# Case study: an antibody Fv against a DUF6974 protein

The target is a DUF6974 domain-containing protein from Alphaproteobacteria.

Target sequence (residues cited without a prefix): MASNTGFTNVSVQKFASEGDLALFERNWSEHRELVLRKLGEKGLVGFTAHQVWNQDENLTRMYIFEYESPEAVKACIPVWKELETAIFGGIAMKLTAYRGVTVESWKRD

Starting Fv (heavy chain H: and light chain L:, each numbered sequentially): VH: QVQLVQSGAEVKKPGSSVKVSCKASGGTFSSYAIHWVRQAPGQGLEWIGRIYALDGDTNYNQKFKGRATITADKSTSTAYMELSSLRSEDTAVYYCARAESYWWSIFEYWGQGTLVTVSS VL: QIQLTQSPSSLSASVGDRVTITCSASSSILELYWYQQKPGKAPKAWIYYNPILASGVPSRFSGSGSGTDYTLTISSLQPEDFATYYCQQELNGLVTFGGGTKVEIK

Folding the sequences together gives this model.
Amino acid sequence: MASNTGFTNVSVQKFASEGDLALFERNWSEHRELVLRKLGEKGLVGFTAHQVWNQDENLTRMYIFEYESPEAVKACIPVWKELETAIFGGIAMKLTAYRGVTVESWKRD
Amino acid sequence: QVQLVQSGAEVKKPGSSVKVSCKASGGTFSSYAIHWVRQAPGQGLEWIGRIYALDGDTNYNQKFKGRATITADKSTSTAYMELSSLRSEDTAVYYCARAESYWWSIFEYWGQGTLVTVSS
Amino acid sequence: QIQLTQSPSSLSASVGDRVTITCSASSSILELYWYQQKPGKAPKAWIYYNPILASGVPSRFSGSGSGTDYTLTISSLQPEDFATYYCQQELNGLVTFGGGTKVEIK
């Protein structure tokens, strides 16, 4: 069966300092419109940013990228590679990614 | 540009330990995993493990668990791999390596390699 | 946990030949990478994804495949392509390499 299943990347980012967090948030704010437009053209269908409340020092953020398919993730890789330095350059953080196909979803509307 | 420079070649006796260093420059050391990969003469690449210097988090190839210890020193931007209870089959070139990006796991940056020879 | 099986382990071919090497994963994976390694040197990142080549890699190289079965193809073998090629993946923070394919020029 061809993959028509959605695909989600959850990136949990733990910053080394408030300064690193602030720099990241500034870089993201400055580039997000361009980044999300380029990714959307290649199959990104959703994005949310989350302040994580159950971790020490408020230095953890969670970013959720929803793609229309695993093929869309592959198509988006060149965009991420192109923009890595602009968004993440010089920032001390640990990024942990969880990536998977959607096997069930529900949304109240 | 990111560079990884490793410590020099070592000759060790069976049963001893070796500690190889990998000094990083030209980038953000603590934010990317430093991986260790070895290659015995005429053989393929074998992943040993990796560390994130930011929080000391490690993962190891099960084959080396109990013998390999990977550490990092953020103040010197240096990662270390120690292998204990050496045997002749541990003779290999040991590399440190790192990806350029958070979004893929291919290693663009490699140290020059450290030959460890285990012989009586 | 993922095992990568490369085939063949070695091959000899003439300049100009089309060369195909394979990498099979023990279960489906999202991403598979290729390295080129020449004797006495560290491996070089070579193919990121099909069809994404690392900077400076000649267009005669291509990658293809999905799921469990992946290939690296050299459309017209050149003398400088003498090397060993490795596939690699990462799952659950654990990295696996294939056993390598040595390409020898006749």

All structures and binding outcomes here are computed predictions, not laboratory measurements.

Round 1. H:Y32R+L:E31K replaces a tyrosine hydrogen-bonded to E84 and a glutamate that grazes I77. Once these changes are made, the binder is predicted to grip far more loosely than the starting design, which remains the current lead. The variant cannot be placed reliably on the target, so no contacts explain the loss.

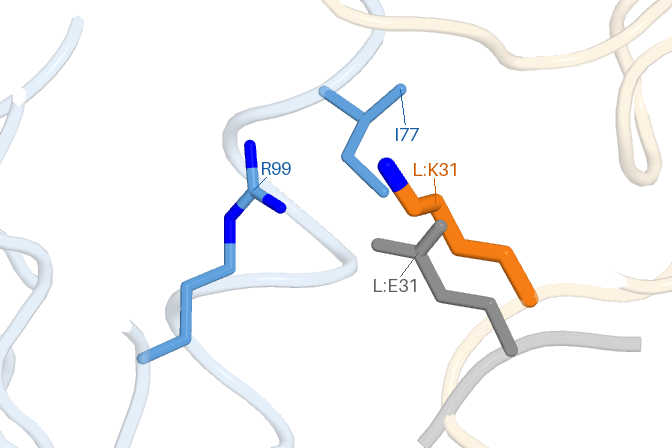
L:E31K near target I77 and R99, with the old side chain gray, the new one orange and target residues blue. Only one of the repeated predictions is pictured each time, with dashes for its possible hydrogen bonds; the text follows the consensus of the predictions, so the two can differ.

Round 2. H:L54D+L:Y48H alters a CDR-H2 leucine lying against A16, M93 and K94, and a framework tyrosine resting on K81. The variant is expected to be far less able to bind, and is dropped. The aspartate only brushes K94, the histidine only brushes K81, and H:Y32 loses its hydrogen bond to E84. Lost packing at either site may be responsible.

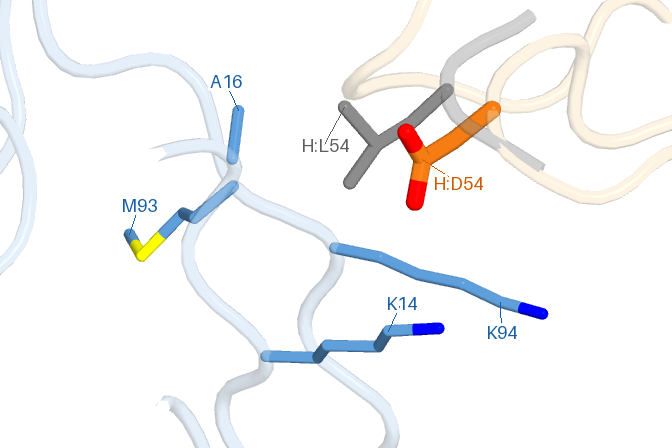
H:L54D with target K14, A16, M93 and K94.

Round 3. H:Y52W+H:D55Q changes two residues that press against K94, the aspartate also forming a salt bridge with it. Judged against the current lead, the variant's predicted hold is looser, and the lead stands. Both new side chains still touch K94, but neutral glutamine cannot supply the salt bridge, a plausible source of the loss.

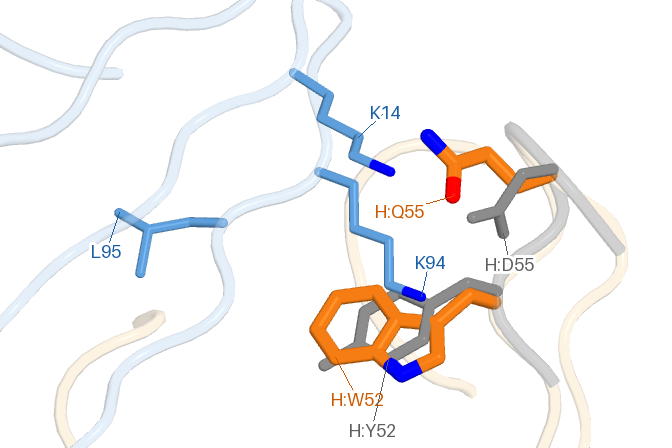
H:Y52W+H:D55Q with target K14, K94 and L95.

Round 4. H:D55K+H:W104Q replaces the same partner of K94, along with a CDR-H3 tryptophan that covers I77 and K81. What the pair does, in the prediction, is sharply reduce binding, so it is discarded. No dependable bound structure emerges, leaving repulsion from K94 and loss of nonpolar surface as conjectures.

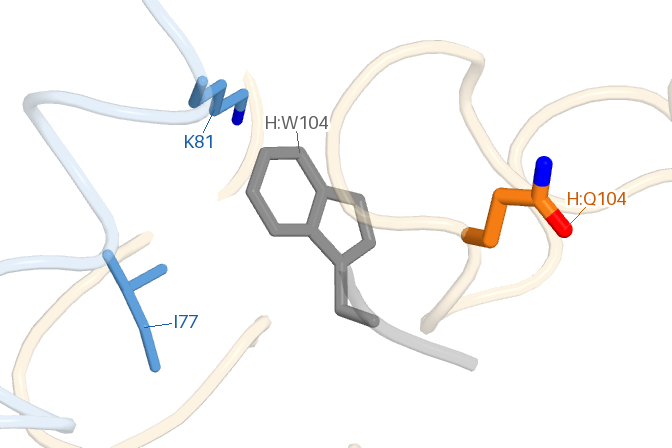
H:W104Q, laid onto the earlier design's pose, with target I77 and K81.

Round 5. H:S31N+H:W103F changes a serine hydrogen-bonded to the backbone of I91 and M93, and a tryptophan set against W80 and F88. With both in place, the binder is expected to grip about as tightly as the current lead, which is retained. Asparagine keeps those bonds and leans on A92 and M93, while phenylalanine meets W80, E84 and F88. Each seems to fill its predecessor's role.

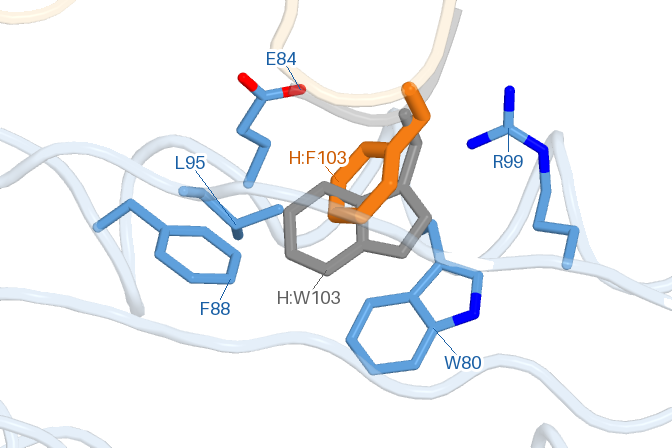
H:W103F with target W80, E84, F88, L95 and R99.

Round 6. H:Y52W+L:L30I enlarges the ring beside K94 and reshapes a leucine that skims F7 and K74. The variant is predicted to be about as able to bind, and is not adopted. Tryptophan keeps the K94 contact, and isoleucine settles on F7. The tolerance of H:Y52W here suggests, without proving, that H:D55Q is the costly change in round 3.

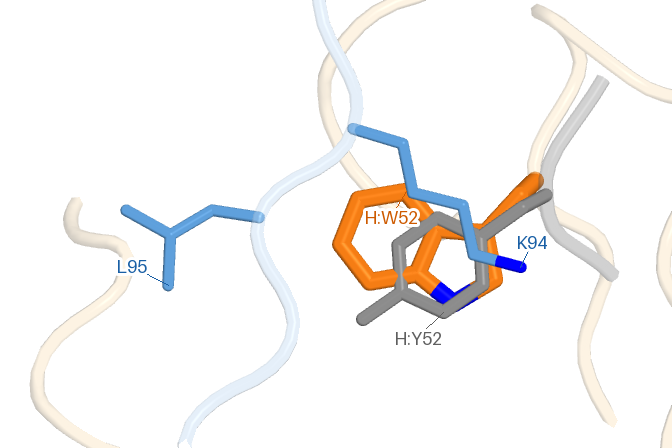
H:Y52W with target K94 and L95.

Round 7. H:D55P+H:W104F again replaces the aspartate paired with K94 and the tryptophan over I77 and K81. Against the current lead, the modelled hold is looser, and neither change is kept. Proline scarcely reaches K94, and phenylalanine retains only I77. Although H:W103 picks up S11, H:L54 leaves K94 and H:Y102 loses its backbone hydrogen bond to E84. The missing charge, stiffer backbone and smaller ring could each contribute.

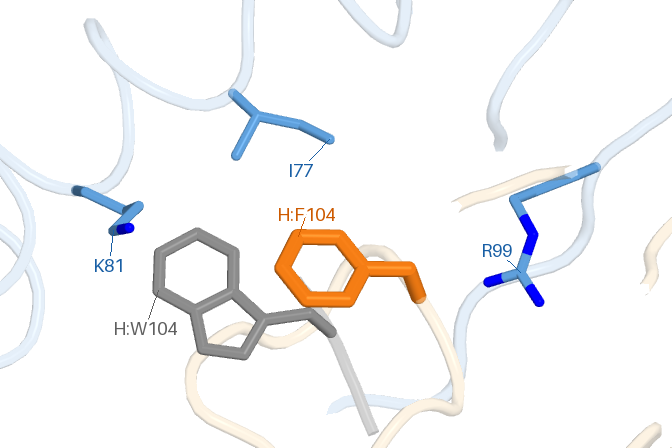
H:W104F with target I77, K81 and R99.

Round 8. H:L54F alone changes the leucine against A16, M93 and K94. Its computed effect is to boost binding, and the variant becomes the current lead. Phenylalanine preserves those contacts and extends to K14 and F15. Its broad, flat ring probably covers these strands and the adjoining loop more fully than leucine can.

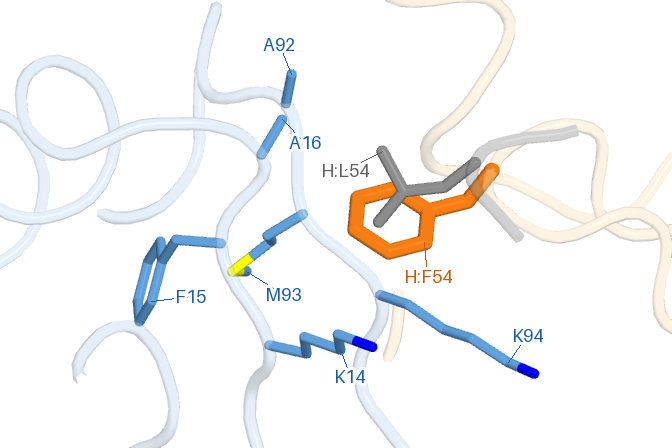
H:L54F with target K14, F15, A16, A92, M93 and K94.

Round 9. L:L30I+L:E31R alters CDR-L1, where the current lead's leucine now rests on F7 and its glutamate forms a salt bridge with R99. Once these changes are made, the predicted grip is looser, so the lead stays. Isoleucine has no lasting contact, and arginine puts a positive charge near R99. L:Y49 loses I77, though H:Y102 gains contacts with E84 and R99, and H:W103 with V73. Trading attraction for repulsion is a likely cause, but is not tested alone.

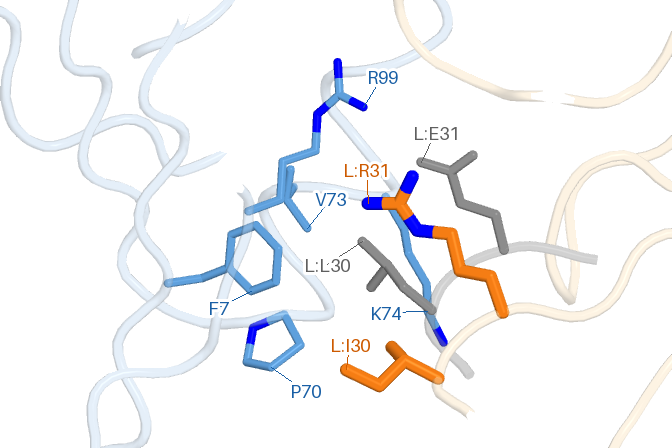
L:L30I+L:E31R with target F7, P70, V73, K74 and R99.

Round 10. H:T28I+H:W103L replaces a CDR-H1 threonine touching A92 and a tryptophan now lying against N9 and W80. The variant is expected to be better able to bind, and both changes join the current lead. Isoleucine spreads across G90, I91 and A92, while leucine meets W80 and K81. Hydrogen bonds from H:S31 to I91 and H:Y32 to E84 disappear, as does the contact of H:W104 with I77. Wider nonpolar coverage of the target loop may outweigh these losses, though neither change can be credited separately.

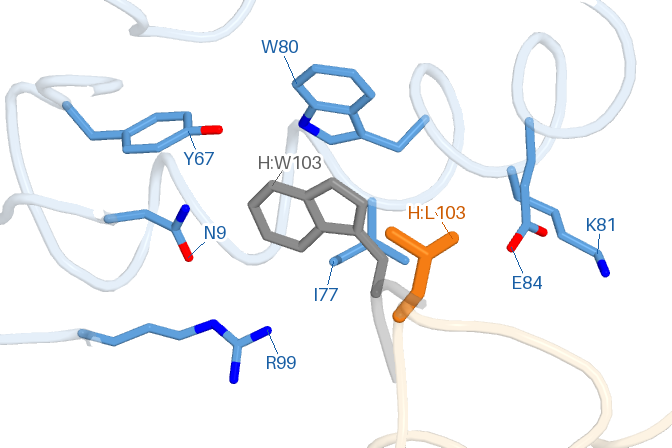
H:W103L amid target residues including N9, W80 and K81.

Round 11. H:A53P+L:L30F changes an alanine with no persistent target contact and the leucine on F7. Judged against the current lead, the predicted hold is neither firmer nor looser, and the pair is set aside. Proline also stays clear of the target, while phenylalanine exchanges F7 for P70, apparently an even trade.

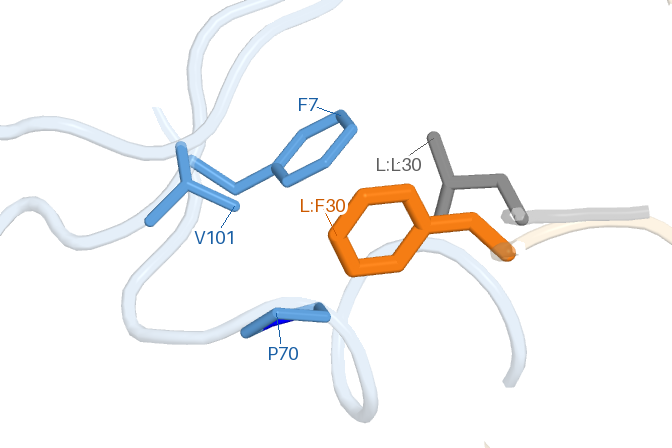
L:L30F with target F7, P70 and V101.

Round 12. H:Y102W+L:E31D shortens the acid paired with R99 and replaces a tyrosine that nestles against F88, M93 and L95 while its backbone bonds to E84. The modelled effect is to reduce binding, so the lead stands. The salt bridge and nonpolar contacts survive, but the E84 bond does not. H:L103 trades K81 for a backbone bond to R99, and H:W104 regains I77. The larger ring may shift CDR-H3 unfavorably.

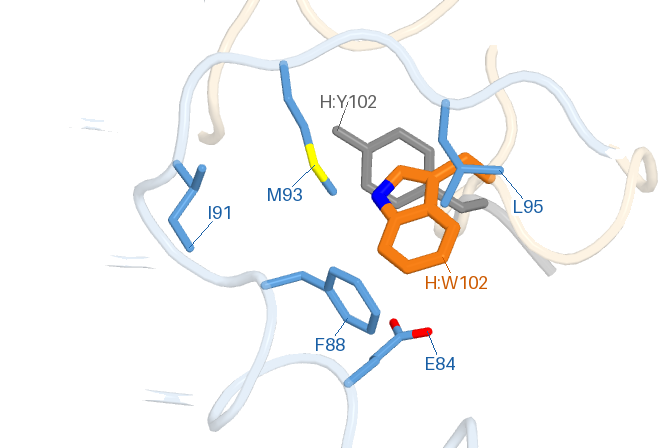
H:Y102W with target E84, F88, I91, M93 and L95.

Round 13. H:F54V+H:L103I replaces the ring spanning K14 to A16, M93 and K94, and the leucine on W80 and K81. So changed, the binder is predicted to grip far more loosely, and the lead is kept. Valine reaches only A92, while isoleucine keeps W80 and bonds through its backbone to R99. Contacts form elsewhere with K74 and K81, but H:I28 loses A92, and H:S101 and H:Y102 lose their bonds to E84. Valine is probably too small for its site, although H:L103I may share the blame.

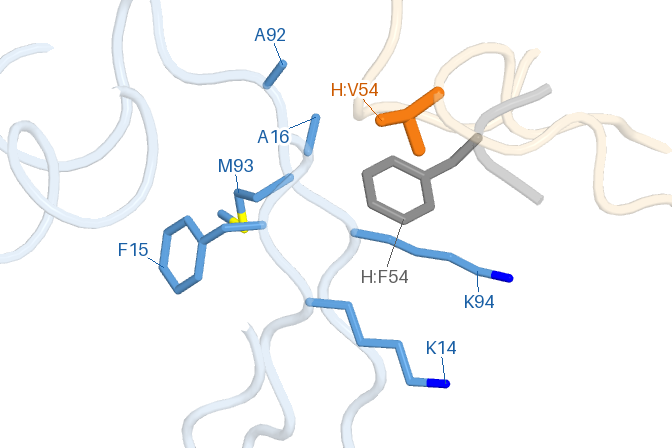
H:F54V with target K14, F15, A16, A92, M93 and K94.

Round 14. H:Y52D+H:Y102L replaces the tyrosine on K94 and the one engaging E84, F88, M93 and L95. The variant is expected to be less able to bind, and is dropped. Aspartate stays against K94 and adds a salt bridge, but leucine loses L95 and the E84 bond. H:L103 moves from K81 to F88, and H:W104 gains I77 and W80. Together with round 12, this suggests that H:Y102 fits better than a larger or smaller substitute.

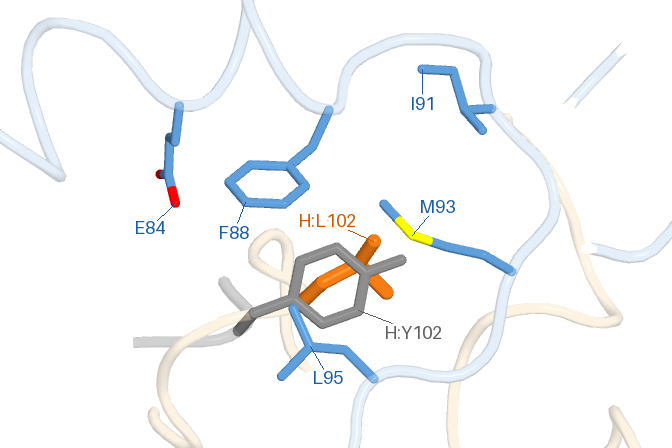
H:Y102L with target E84, F88, I91, M93 and L95.

Round 15. H:Y52D+L:I52Y changes the tyrosine on K94 and a CDR-L2 isoleucine that now lacks a stable contact. Against the current lead, the predicted hold is firmer, and both changes are kept. H:D52 forms a salt bridge with K94 as H:D57 loses its own. L:Y52 lies along K74, I77 and P78 and hydrogen-bonds to the K74 backbone. H:Y102 swaps its E84 bond for one to the I91 backbone, H:L103 moves from K81 to F88, and H:W104 recovers I77. The new foothold on the helix plausibly helps, but neither change is isolated.

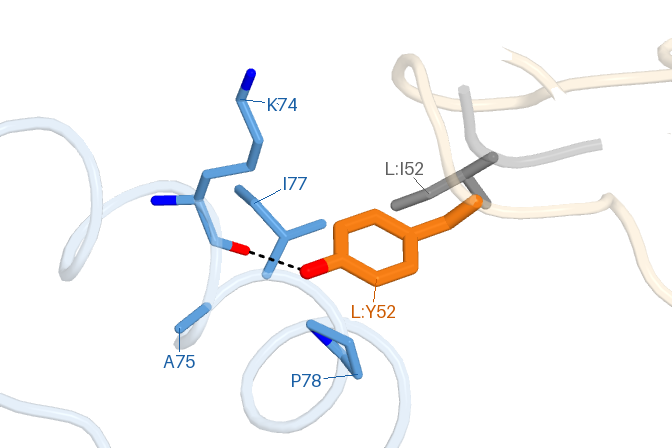
L:I52Y with target K74, A75, I77 and P78.

The best design overall carries H:T28I+H:Y52D+H:L54F+H:W103L+L:I52Y. It is predicted to bind far better than the start, with a confidently modelled interface.

Final sequence: VH: QVQLVQSGAEVKKPGSSVKVSCKASGGIFSSYAIHWVRQAPGQGLEWIGRIDAFDGDTNYNQKFKGRATITADKSTSTAYMELSSLRSEDTAVYYCARAESYLWSIFEYWGQGTLVTVSS VL: QIQLTQSPSSLSASVGDRVTITCSASSSILELYWYQQKPGKAPKAWIYYNPYLASGVPSRFSGSGSGTDYTLTISSLQPEDFATYYCQQELNGLVTFGGGTKVEIK

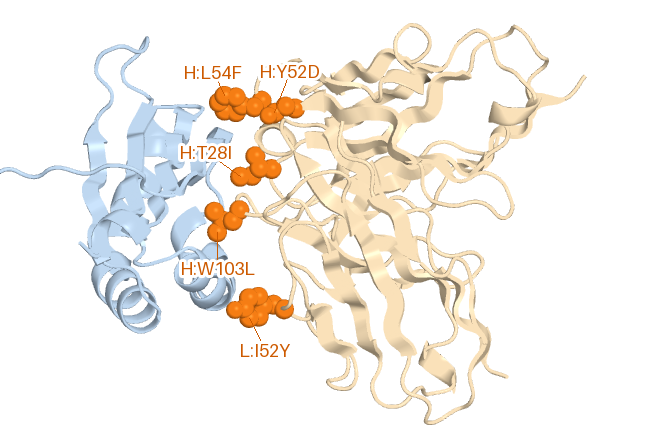
The final complex, with the target pale blue, the binder pale orange and side chains that differ from the start as orange spheres.

The predictions favor broad nonpolar coverage supported by acidic partners for the target's basic residues. On the strands and loops, the clearest preference is for the aromatic H:F54. It is accompanied by H:I28 on G90 to A92, H:S31 bonding to the M93 backbone, and H:Y102 against F88, M93 and L95. On the helical surface, the favored design places H:L103, H:W104 and L:Y52, with H:S101 hydrogen-bonded to E84. Acids at H:D52 and H:D55 face K94, and L:E31 faces R99.

The changes to avoid, all seen only in pairs, are a small side chain in place of H:F54, a smaller one for H:W104, tryptophan or leucine for H:Y102, loss of the H:D55 charge, and a positive residue for L:E31. Each accompanies weaker predicted binding.